Antibody replacements on a helical face of a DUF488 protein

The antibody Fv covers a mostly helical surface of a DUF488 domain-containing protein. One stretch of this surface mixes acidic side chains with small and nonpolar ones. Beside it lies the end of a helix from later in the chain, together with the loop that follows.

Target sequence: MNVYTYQIAKWRKVRQKHIFPLDTTIKSGEELLAPTWNMVMGHKAGAITDEQYEDAYMDILSERYAAFPDYFEWLTELDKVALGCYCPAGKFCHRHILVKFLKEITEVNYLGEIE

Starting design: VH: QVQLVQSGAEVKKPGSSVKVSCKASGGTLRNSAIGWVRQAPGQGLEWVGSVVVIRGTANYARKFQGRVTITADKSSNIAYMELTSLRFEDTAVYYCAREKLRKTRRGVYTSPNGMDVWGQGTTVTVSS VL: QSALTQPPSASGSPGQSVTISCTGTYNGGGRLFFVSWYQQHAGKVPKLMIFESSKRPSGVPDRFSGSKSGNTASLTVSGLQAEDEADYYCSSLVLKEKTQVFGGGTKLTVL

Modelled complex:
């Protein structure tokens, strides 16, 4: 599985490279890949650290992986995918944690951010 | 309250096979996985494998891949573990244990709940 | 050779607290998923003490608590009692293989 990350606004560059864009945001994206509203708000408010956010999101993903195996089977069979969020390149973002999670369930070649 | 009762002790020669049974009473295994865990004398717990009873889907630790077969008969409420090509280091107590599953909307059972009911253990001795 | 590392022993006096660690080492520092802890008295079958990293089954005293952060889980036994002397094992789910692994075990001695 060849995995990239990208900012949602750059979706045209992703398609131009023949990479499948996946929106991972709460409102418009893949629900099974998105963080929860509560953890996003808790992190923005300073109520949880980056490490606590990563632990919570990884646990949620593992629960979804167990509950929805057909979805993750479909996902992991994609050849080239880009994981999208609104966050700027280089900032702390759930899409980078999602790459770490995908490495726990399949062979992943992370090829970086699409500029 | 589910209880697990295992078959009796076995003495086997190297190169032979053993099949241990695990029968549930006081409830059904339908919504469960049955895990198999062994413990050699004076040693720790070692996970062998499991079967999701309703689906018959089995998973095995890499160490046992190719030598172990774990099955379940949901009509009789019995699970089995068969270990082939026995070696002296296979001498251990073999436990079966239940792990409760949750049914998803798509009918898939998952198991985050740990092994909460254990059989009494079956001693398998490999001796020449 | 265990993919989960536990200290081989731990000890404490009655009334004290003891913490047993469990650290994932498979895949170069393996993250733990769905951690469970098991207690085994000498000659007895294992008993589930903690599941889902921090939850207690019915009938397990609240002086047993579990936590997890990344690749390390902890079992804390507070208010140590003589009957807590046992072997303790952690376990984790291996998501990719849909298998489980146990730690090597910790012998807890109450002094």

All structures here are computed, and every verdict rests on a prediction of the interface, with no affinity measured. Numbering runs sequentially along each chain, and antibody residues are marked VH or VL.

In the starting model, CDR-H3 lies over target A66, A67 and P69. CDR-L1 and the nearby VL framework meet target D55, M58, D59 and S62, with CDR-L1 also reaching E104. CDR-L3 covers target Y65, F101 and the run from E104 to E107. Each variant is made from the best design so far and compared with it.

1. VH V108I/VL F34G scores far below the starting design. Before the change, VH V108 in CDR-H3 rests against target P69, and VL F34 in CDR-L1 lies against target S62. The variant has no reliable placement on the target, so its contacts cannot be read. Isoleucine adds only a methylene group, whereas glycine removes a whole aromatic side chain and loosens the backbone. That makes the VL replacement the more natural suspect, but this pair cannot separate the two. Neither is kept.

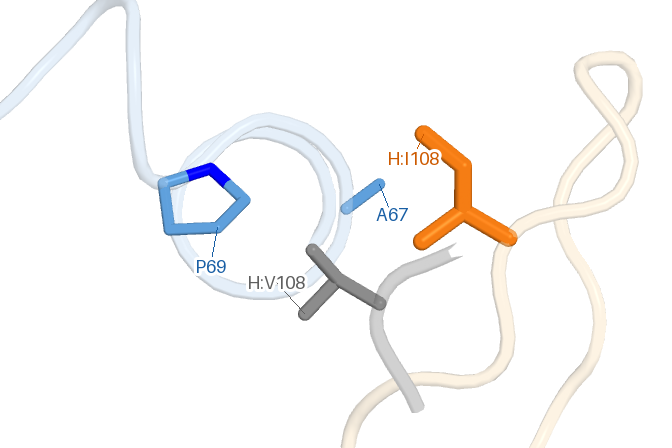
VH V108I near target A67 and P69, with the variant laid onto the earlier pose, the old side chain gray, the new one orange and target residues blue. Only one of the repeated predictions is pictured each time, with dashes for its possible hydrogen bonds; the text counts only contacts that most of the models share.

2. VH P112W is predicted to be helpful. The proline, in CDR-H3, has no consistent contact with the target, while the tryptophan reaches target A66. An alanine leaves room on a helix surface for a broad ring to lie against it, and covering that nonpolar spot plausibly explains the gain. Removing proline may also let the loop settle differently. This variant becomes the best design so far.

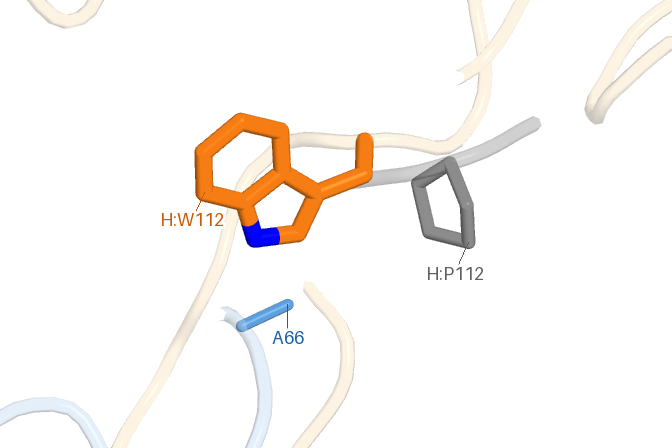
VH P112W beside target A66.

3. VL R31K scores far below the best design so far. In that design, the CDR-L1 arginine forms salt bridges with target E54 and D55 and lies against target M58. With lysine, the model finds no convincing way to dock the antibody. Since the charge is unchanged, the position seems to need something more particular, probably the reach of arginine and its flat guanidinium group, which can share hydrogen bonds between neighboring carboxylates. Arginine stays.

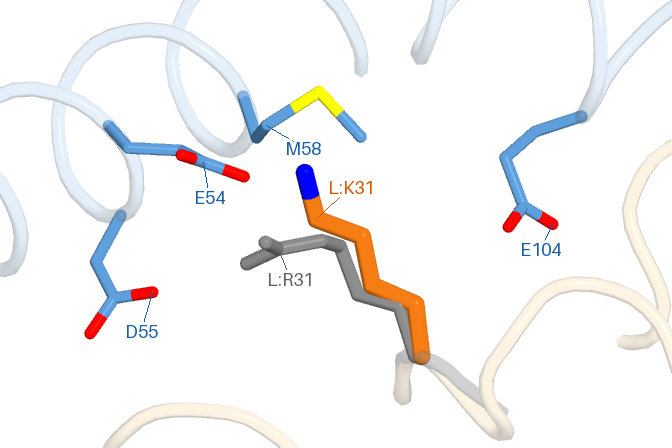
VL R31K overlaid on the earlier pose, with target E54, D55, M58 and E104.

4. VL L95R is predicted to be very harmful. The leucine, in CDR-L3, nestles against target Y65, F101 and I105, and there is also a backbone hydrogen bond with Y65. This hydrophobic patch joins the two stretches of target chain that make up the site. Arginine would bring a longer side chain and a charge that is costly to bury there, which may be why the variant yields no dependable complex. It is set aside.

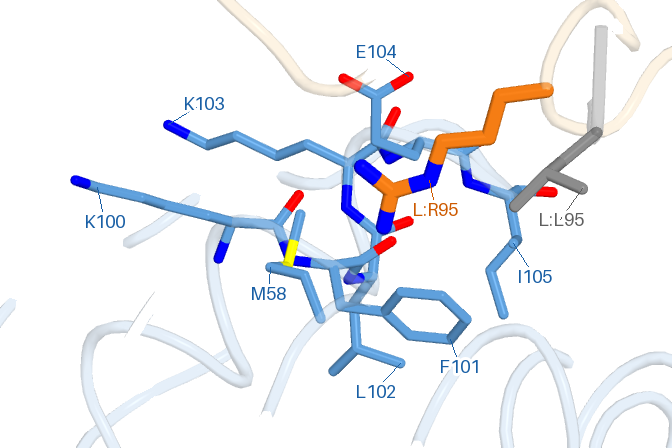
VL L95R superimposed on the earlier pose, near target residues including F101, E104 and I105.

5. VL F34I falls far below the best design so far, where the phenylalanine lies across target S62 and E63. The variant cannot be placed with any certainty. Isoleucine is still hydrophobic, but it is shorter and branches close to the backbone, so the broad, flat ring appears to be what suits this part of the helix. The result also suggests that losing VL F34 could have been enough to account for the first variant, though it leaves the effect of VH V108I unknown.

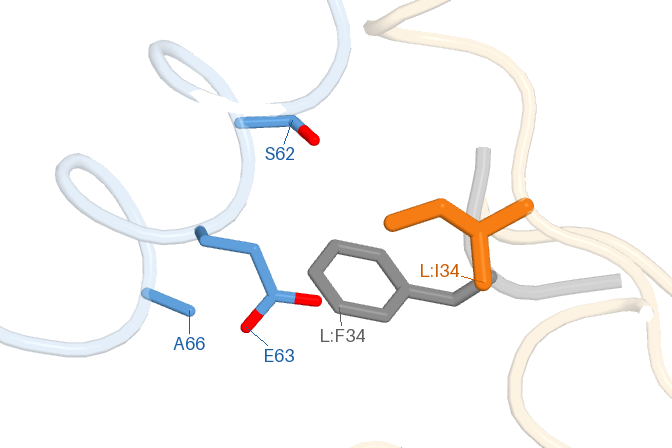
VL F34I set onto the earlier pose, facing target S62, E63 and A66.

6. For VL G29L, the prediction is a severe loss. This CDR-L1 glycine only grazes target E104, yet the leucine variant has no trustworthy docked structure. So faint a contact does not explain the result. The residue is the middle one of three glycines leading up to VL R31, and it may permit a backbone turn that leucine disfavors, or occupy a place too tight for a side chain. Glycine is retained.

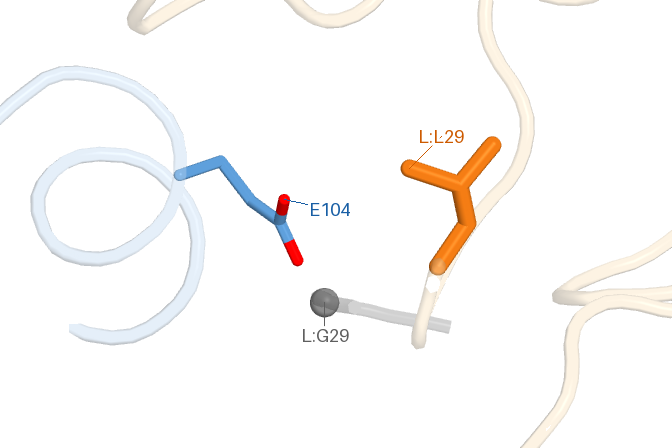
VL G29L and target E104, shown on the earlier pose.

7. VL Q100W scores above the best design so far. Neither the glutamine nor the tryptophan at this CDR-L3 position makes a lasting contact with the target. The differences appear in CDR-H3, where VH W112 now also lies against target Y65 and VH T110 loses its contact with target A66. The new ring may help position the neighboring loops from within the antibody, although the contacts do not establish this. VL Q100W is carried forward alongside VH P112W.

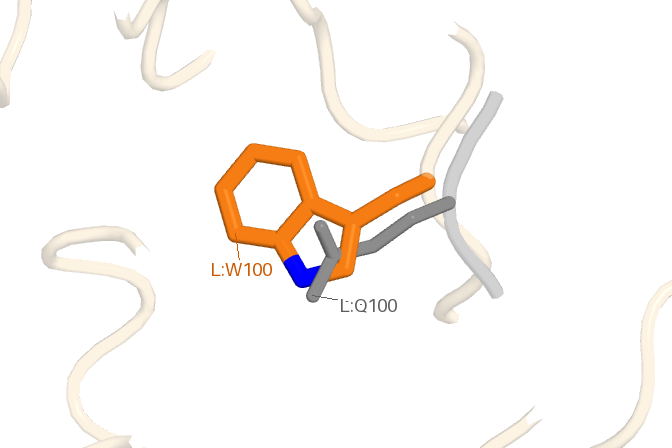
VL Q100W, with no target residue near enough to be drawn.

8. VL F34T is predicted to do substantial harm. In the best design so far, the ring touches target S62 and A66, and with threonine the antibody has no well-defined position. A small hydroxyl-bearing side chain might seem a reasonable partner for a serine, but it covers much less of the helix. Like glycine and isoleucine, it lacks the flat aromatic surface that this position seems to need. Phenylalanine remains.

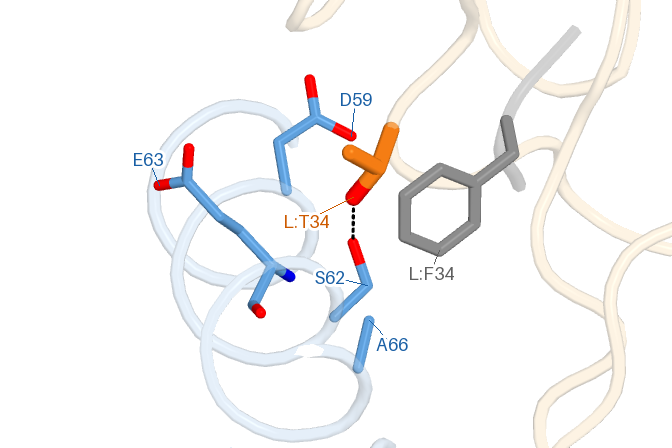
VL F34T with target D59, S62, E63 and A66.

9. The double replacement VL R31Y/F33I scores far below the best design so far. VL R31 pairs with target E54 and D55 and leans on M58, while VL F33 spans target S62 and E104, touching both stretches of the site. No credible complex emerges for the variant. Tyrosine cannot form the salt bridges, and isoleucine may be too short to span the gap. Given the sensitivity already seen at VL R31, the result says little about VL F33 on its own. Both replacements are dropped.

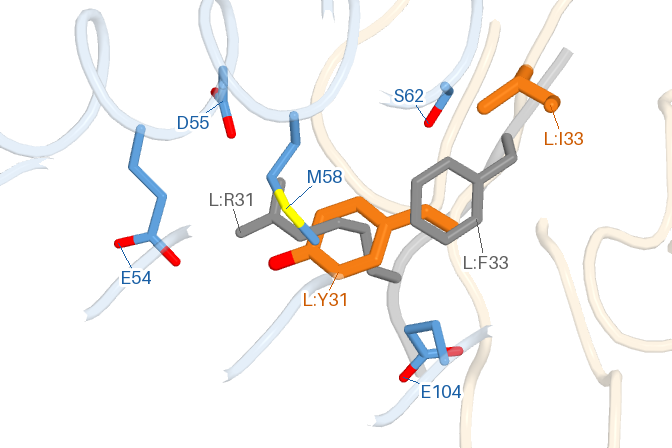
VL R31Y/F33I among target E54, D55, M58, S62 and E104.

10. VH R106S is predicted to be harmless, scoring about level with the best design so far. Arginine and serine alike make only glancing contact with target D70 from this CDR-H3 position. Nearby, VH T110 gains a hydrogen bond to the backbone of target A66, with no clear overall benefit. The arginine has no steady salt bridge to lose, which probably explains why its charge is dispensable. The best design so far is unchanged.

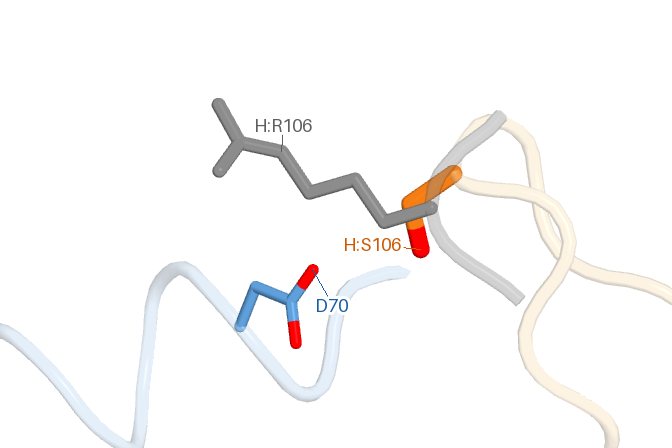
VH R106S next to target D70.

11. VL R31P is predicted to be strongly harmful. It removes the side chain that bridges to target E54 and D55 and lies along M58, and the modelled docking becomes unreliable. Proline has neither charge nor reach, and it also restricts the backbone of CDR-L1. Loop distortion may contribute, but the lysine result suggests that losing the arginine is reason enough. The replacement is not adopted.

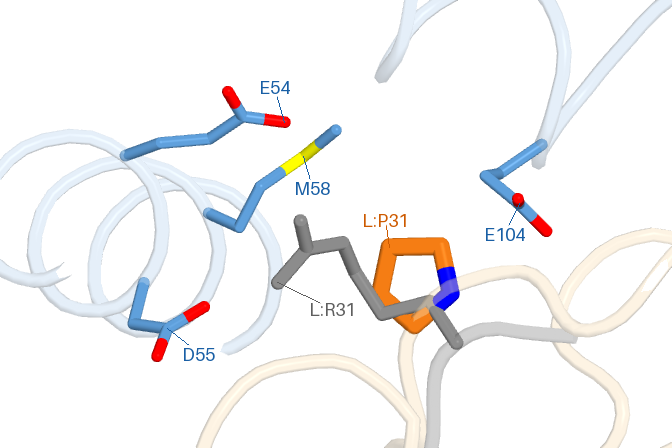
VL R31P placed on the earlier pose, opposite target E54, D55, M58 and E104.

12. With VL L95Y, the score drops far below that of the best design so far. The leucine there contacts target Y65, F101, E104 and I105, whereas the tyrosine variant settles into no convincing arrangement. An aromatic ring could in principle suit these neighbors, but tyrosine is longer and more rigid, and it ends in a polar hydroxyl. Taken with the arginine result, this suggests a patch that selects for size and shape as well as nonpolar character. Leucine is kept.

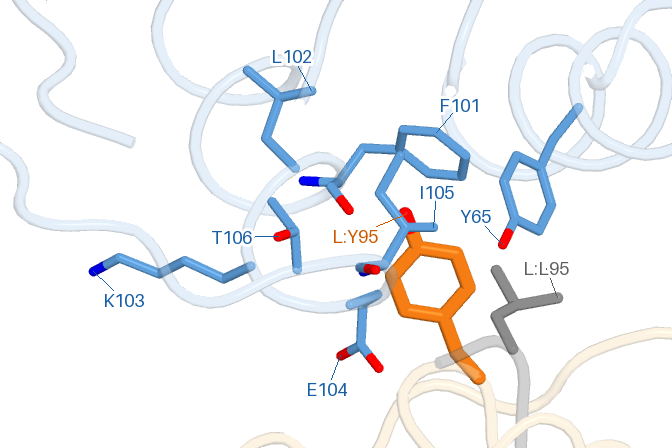
VL L95Y overlaid on the earlier pose, with target residues including Y65, F101, E104 and I105.

13. VL K96Y also changes CDR-L3, and it scores far below the best design so far. The lysine makes a main-chain hydrogen bond to the backbone of target E104, runs along target I105 and T106, and ends in a salt bridge with target E107. The variant's position on the target is unresolved. Tyrosine could in principle keep the backbone bond, so the likelier causes are the lost charge and a stiff ring where a flexible chain follows the target loop. Lysine stays.

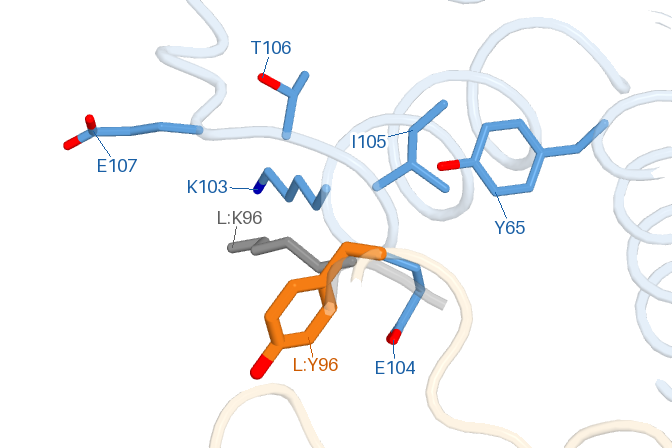
VL K96Y beside target Y65 and the stretch from K103 to E107.

14. VL R31Q is predicted to be highly harmful. Glutamine can donate hydrogen bonds, but it is shorter than arginine and neutral, so it cannot reproduce the salt bridges to target E54 and D55 and may cover M58 less well. Again the model offers no dependable complex. With lysine, proline and glutamine each scoring poorly as single replacements, the simplest reading is that the site needs the charge and geometry of arginine together. The variant is discarded.

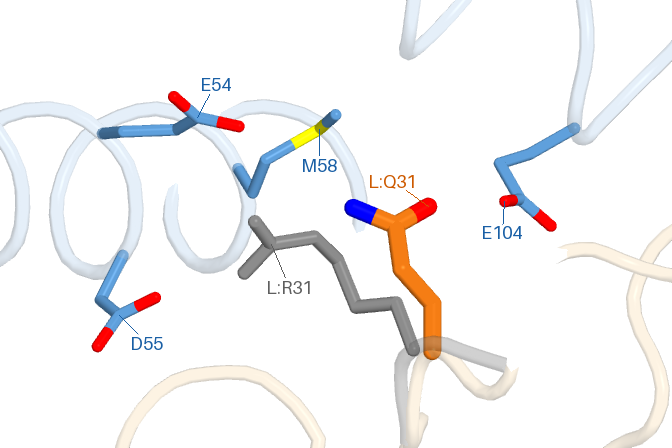
VL R31Q on the earlier pose, near target E54, D55, M58 and E104.

15. VL S53K/L93V scores far above the best design so far. The serine at VL 53, in CDR-L2, has no persistent target contact, but the lysine reaches target D59 and forms a salt bridge. VL 93, in CDR-L3, makes no regular contact as either leucine or valine. Elsewhere, VL F34 gains contact with target E63. The added charge pair on this acidic helix is the most visible explanation, although the valine could contribute through packing within the antibody, and neither replacement is tested alone. Both are carried forward.

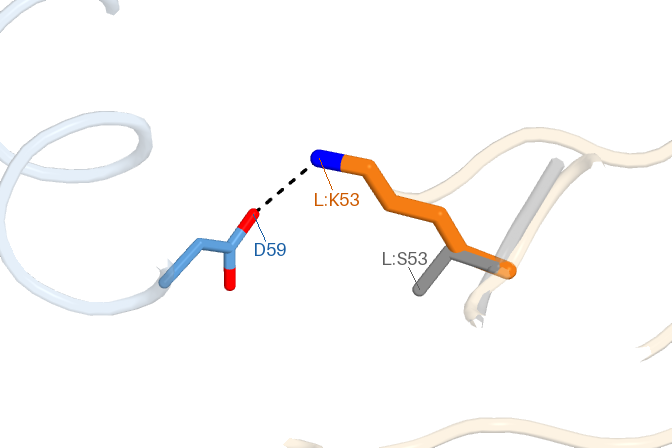
VL S53K with target D59.

16. VL L95P is predicted to cause a large setback. The antibody still docks, but in a shifted position. Proline keeps contact with target Y65 and I105 while losing F101 and the backbone hydrogen bond with Y65, as might be expected of a short side chain on a residue with no amide hydrogen. VL F33 now touches target F101, VL F34 touches target Y65, and VH T104 moves from target A67 to D70. Meanwhile VH W112 leaves target A66, and VL R31 loses its salt bridge to target E54. Leucine thus appears to hold the wider interface in register, and it is retained.

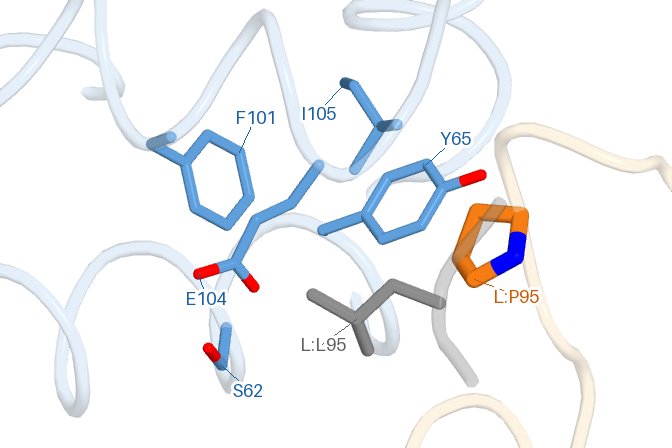
VL L95P with target S62, Y65, F101, E104 and I105.

17. VH T104L makes no appreciable difference to the predicted score. The threonine, in CDR-H3, sits against target A67, which the larger leucine only brushes. VH V108 picks up a contact with target F68, while VL F34 loses the one with target E63. These small changes may offset each other, and extra nonpolar bulk brings no evident advantage here. Threonine is kept.

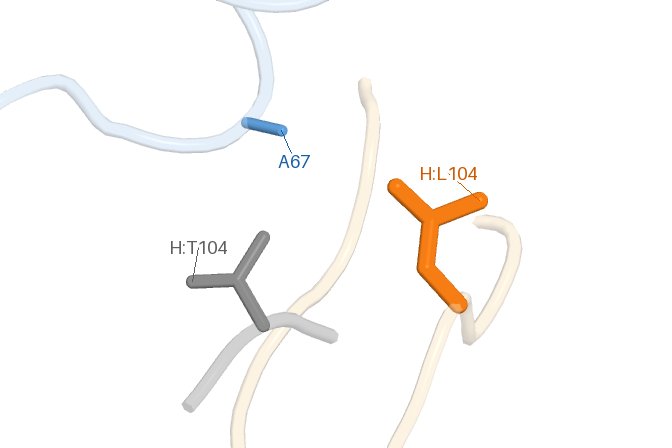
VH T104L near target A67, with the earlier binder laid onto the new pose.

The best design overall is the one from variant 15, which carries VH P112W and VL S53K/L93V/Q100W. It scores far above the starting design, and its interface is predicted with confidence.

Final design: VH: QVQLVQSGAEVKKPGSSVKVSCKASGGTLRNSAIGWVRQAPGQGLEWVGSVVVIRGTANYARKFQGRVTITADKSSNIAYMELTSLRFEDTAVYYCAREKLRKTRRGVYTSWNGMDVWGQGTTVTVSS VL: QSALTQPPSASGSPGQSVTISCTGTYNGGGRLFFVSWYQQHAGKVPKLMIFEKSKRPSGVPDRFSGSKSGNTASLTVSGLQAEDEADYYCSSVVLKEKTWVFGGGTKLTVL

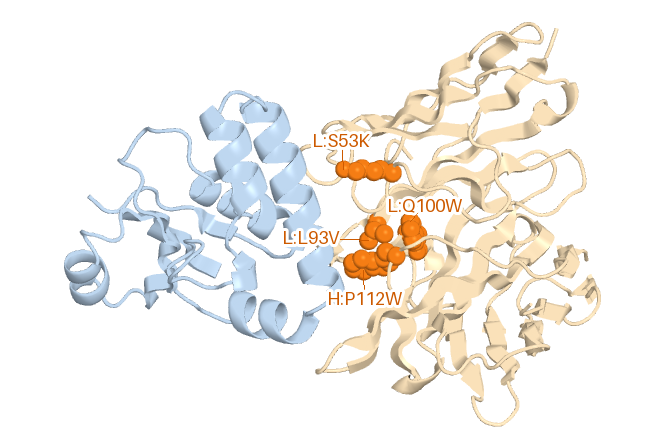
The whole final complex, with the target pale blue, the binder pale orange and side chains that differ from the start shown as orange spheres.

On the acidic helix, the predictions favor long, positively charged side chains that actually reach a carboxylate. Arginine at VL 31 serves target E54 and D55 while covering M58. Lysines at VL 53 and VL 68 meet target D59, with the caveat that VL K53 arrives together with VL V93. Across the site, lysine at VL 96 follows the target loop to E107.

Between these charged regions, the models favor closely fitted nonpolar side chains: leucine at VL 95 against target Y65, F101 and I105, phenylalanine at VL 34 over target S62 and E63, and tryptophan at VH 112 against target Y65 and A66. VL F33 spans target S62 and E104, though its importance is not tested alone. Glycine at VL 29 and tryptophan at VL 100 are also preferred, perhaps for their effects on loop shape. At the edge, VH R102 and T104 cover target A67 and VH Y109 meets target P69 and D70, and the replacements tried at VH 104 and VH 106 are tolerated.

The predictions argue against replacing VL R31, even with lysine, and against smaller nonaromatic residues at VL 34. They likewise disfavor a charged, aromatic or backbone-constraining residue at VL 95, tyrosine at VL 96 and leucine at VL 29. The gains come from preserving these residues while changing positions that begin with no consistent target contact.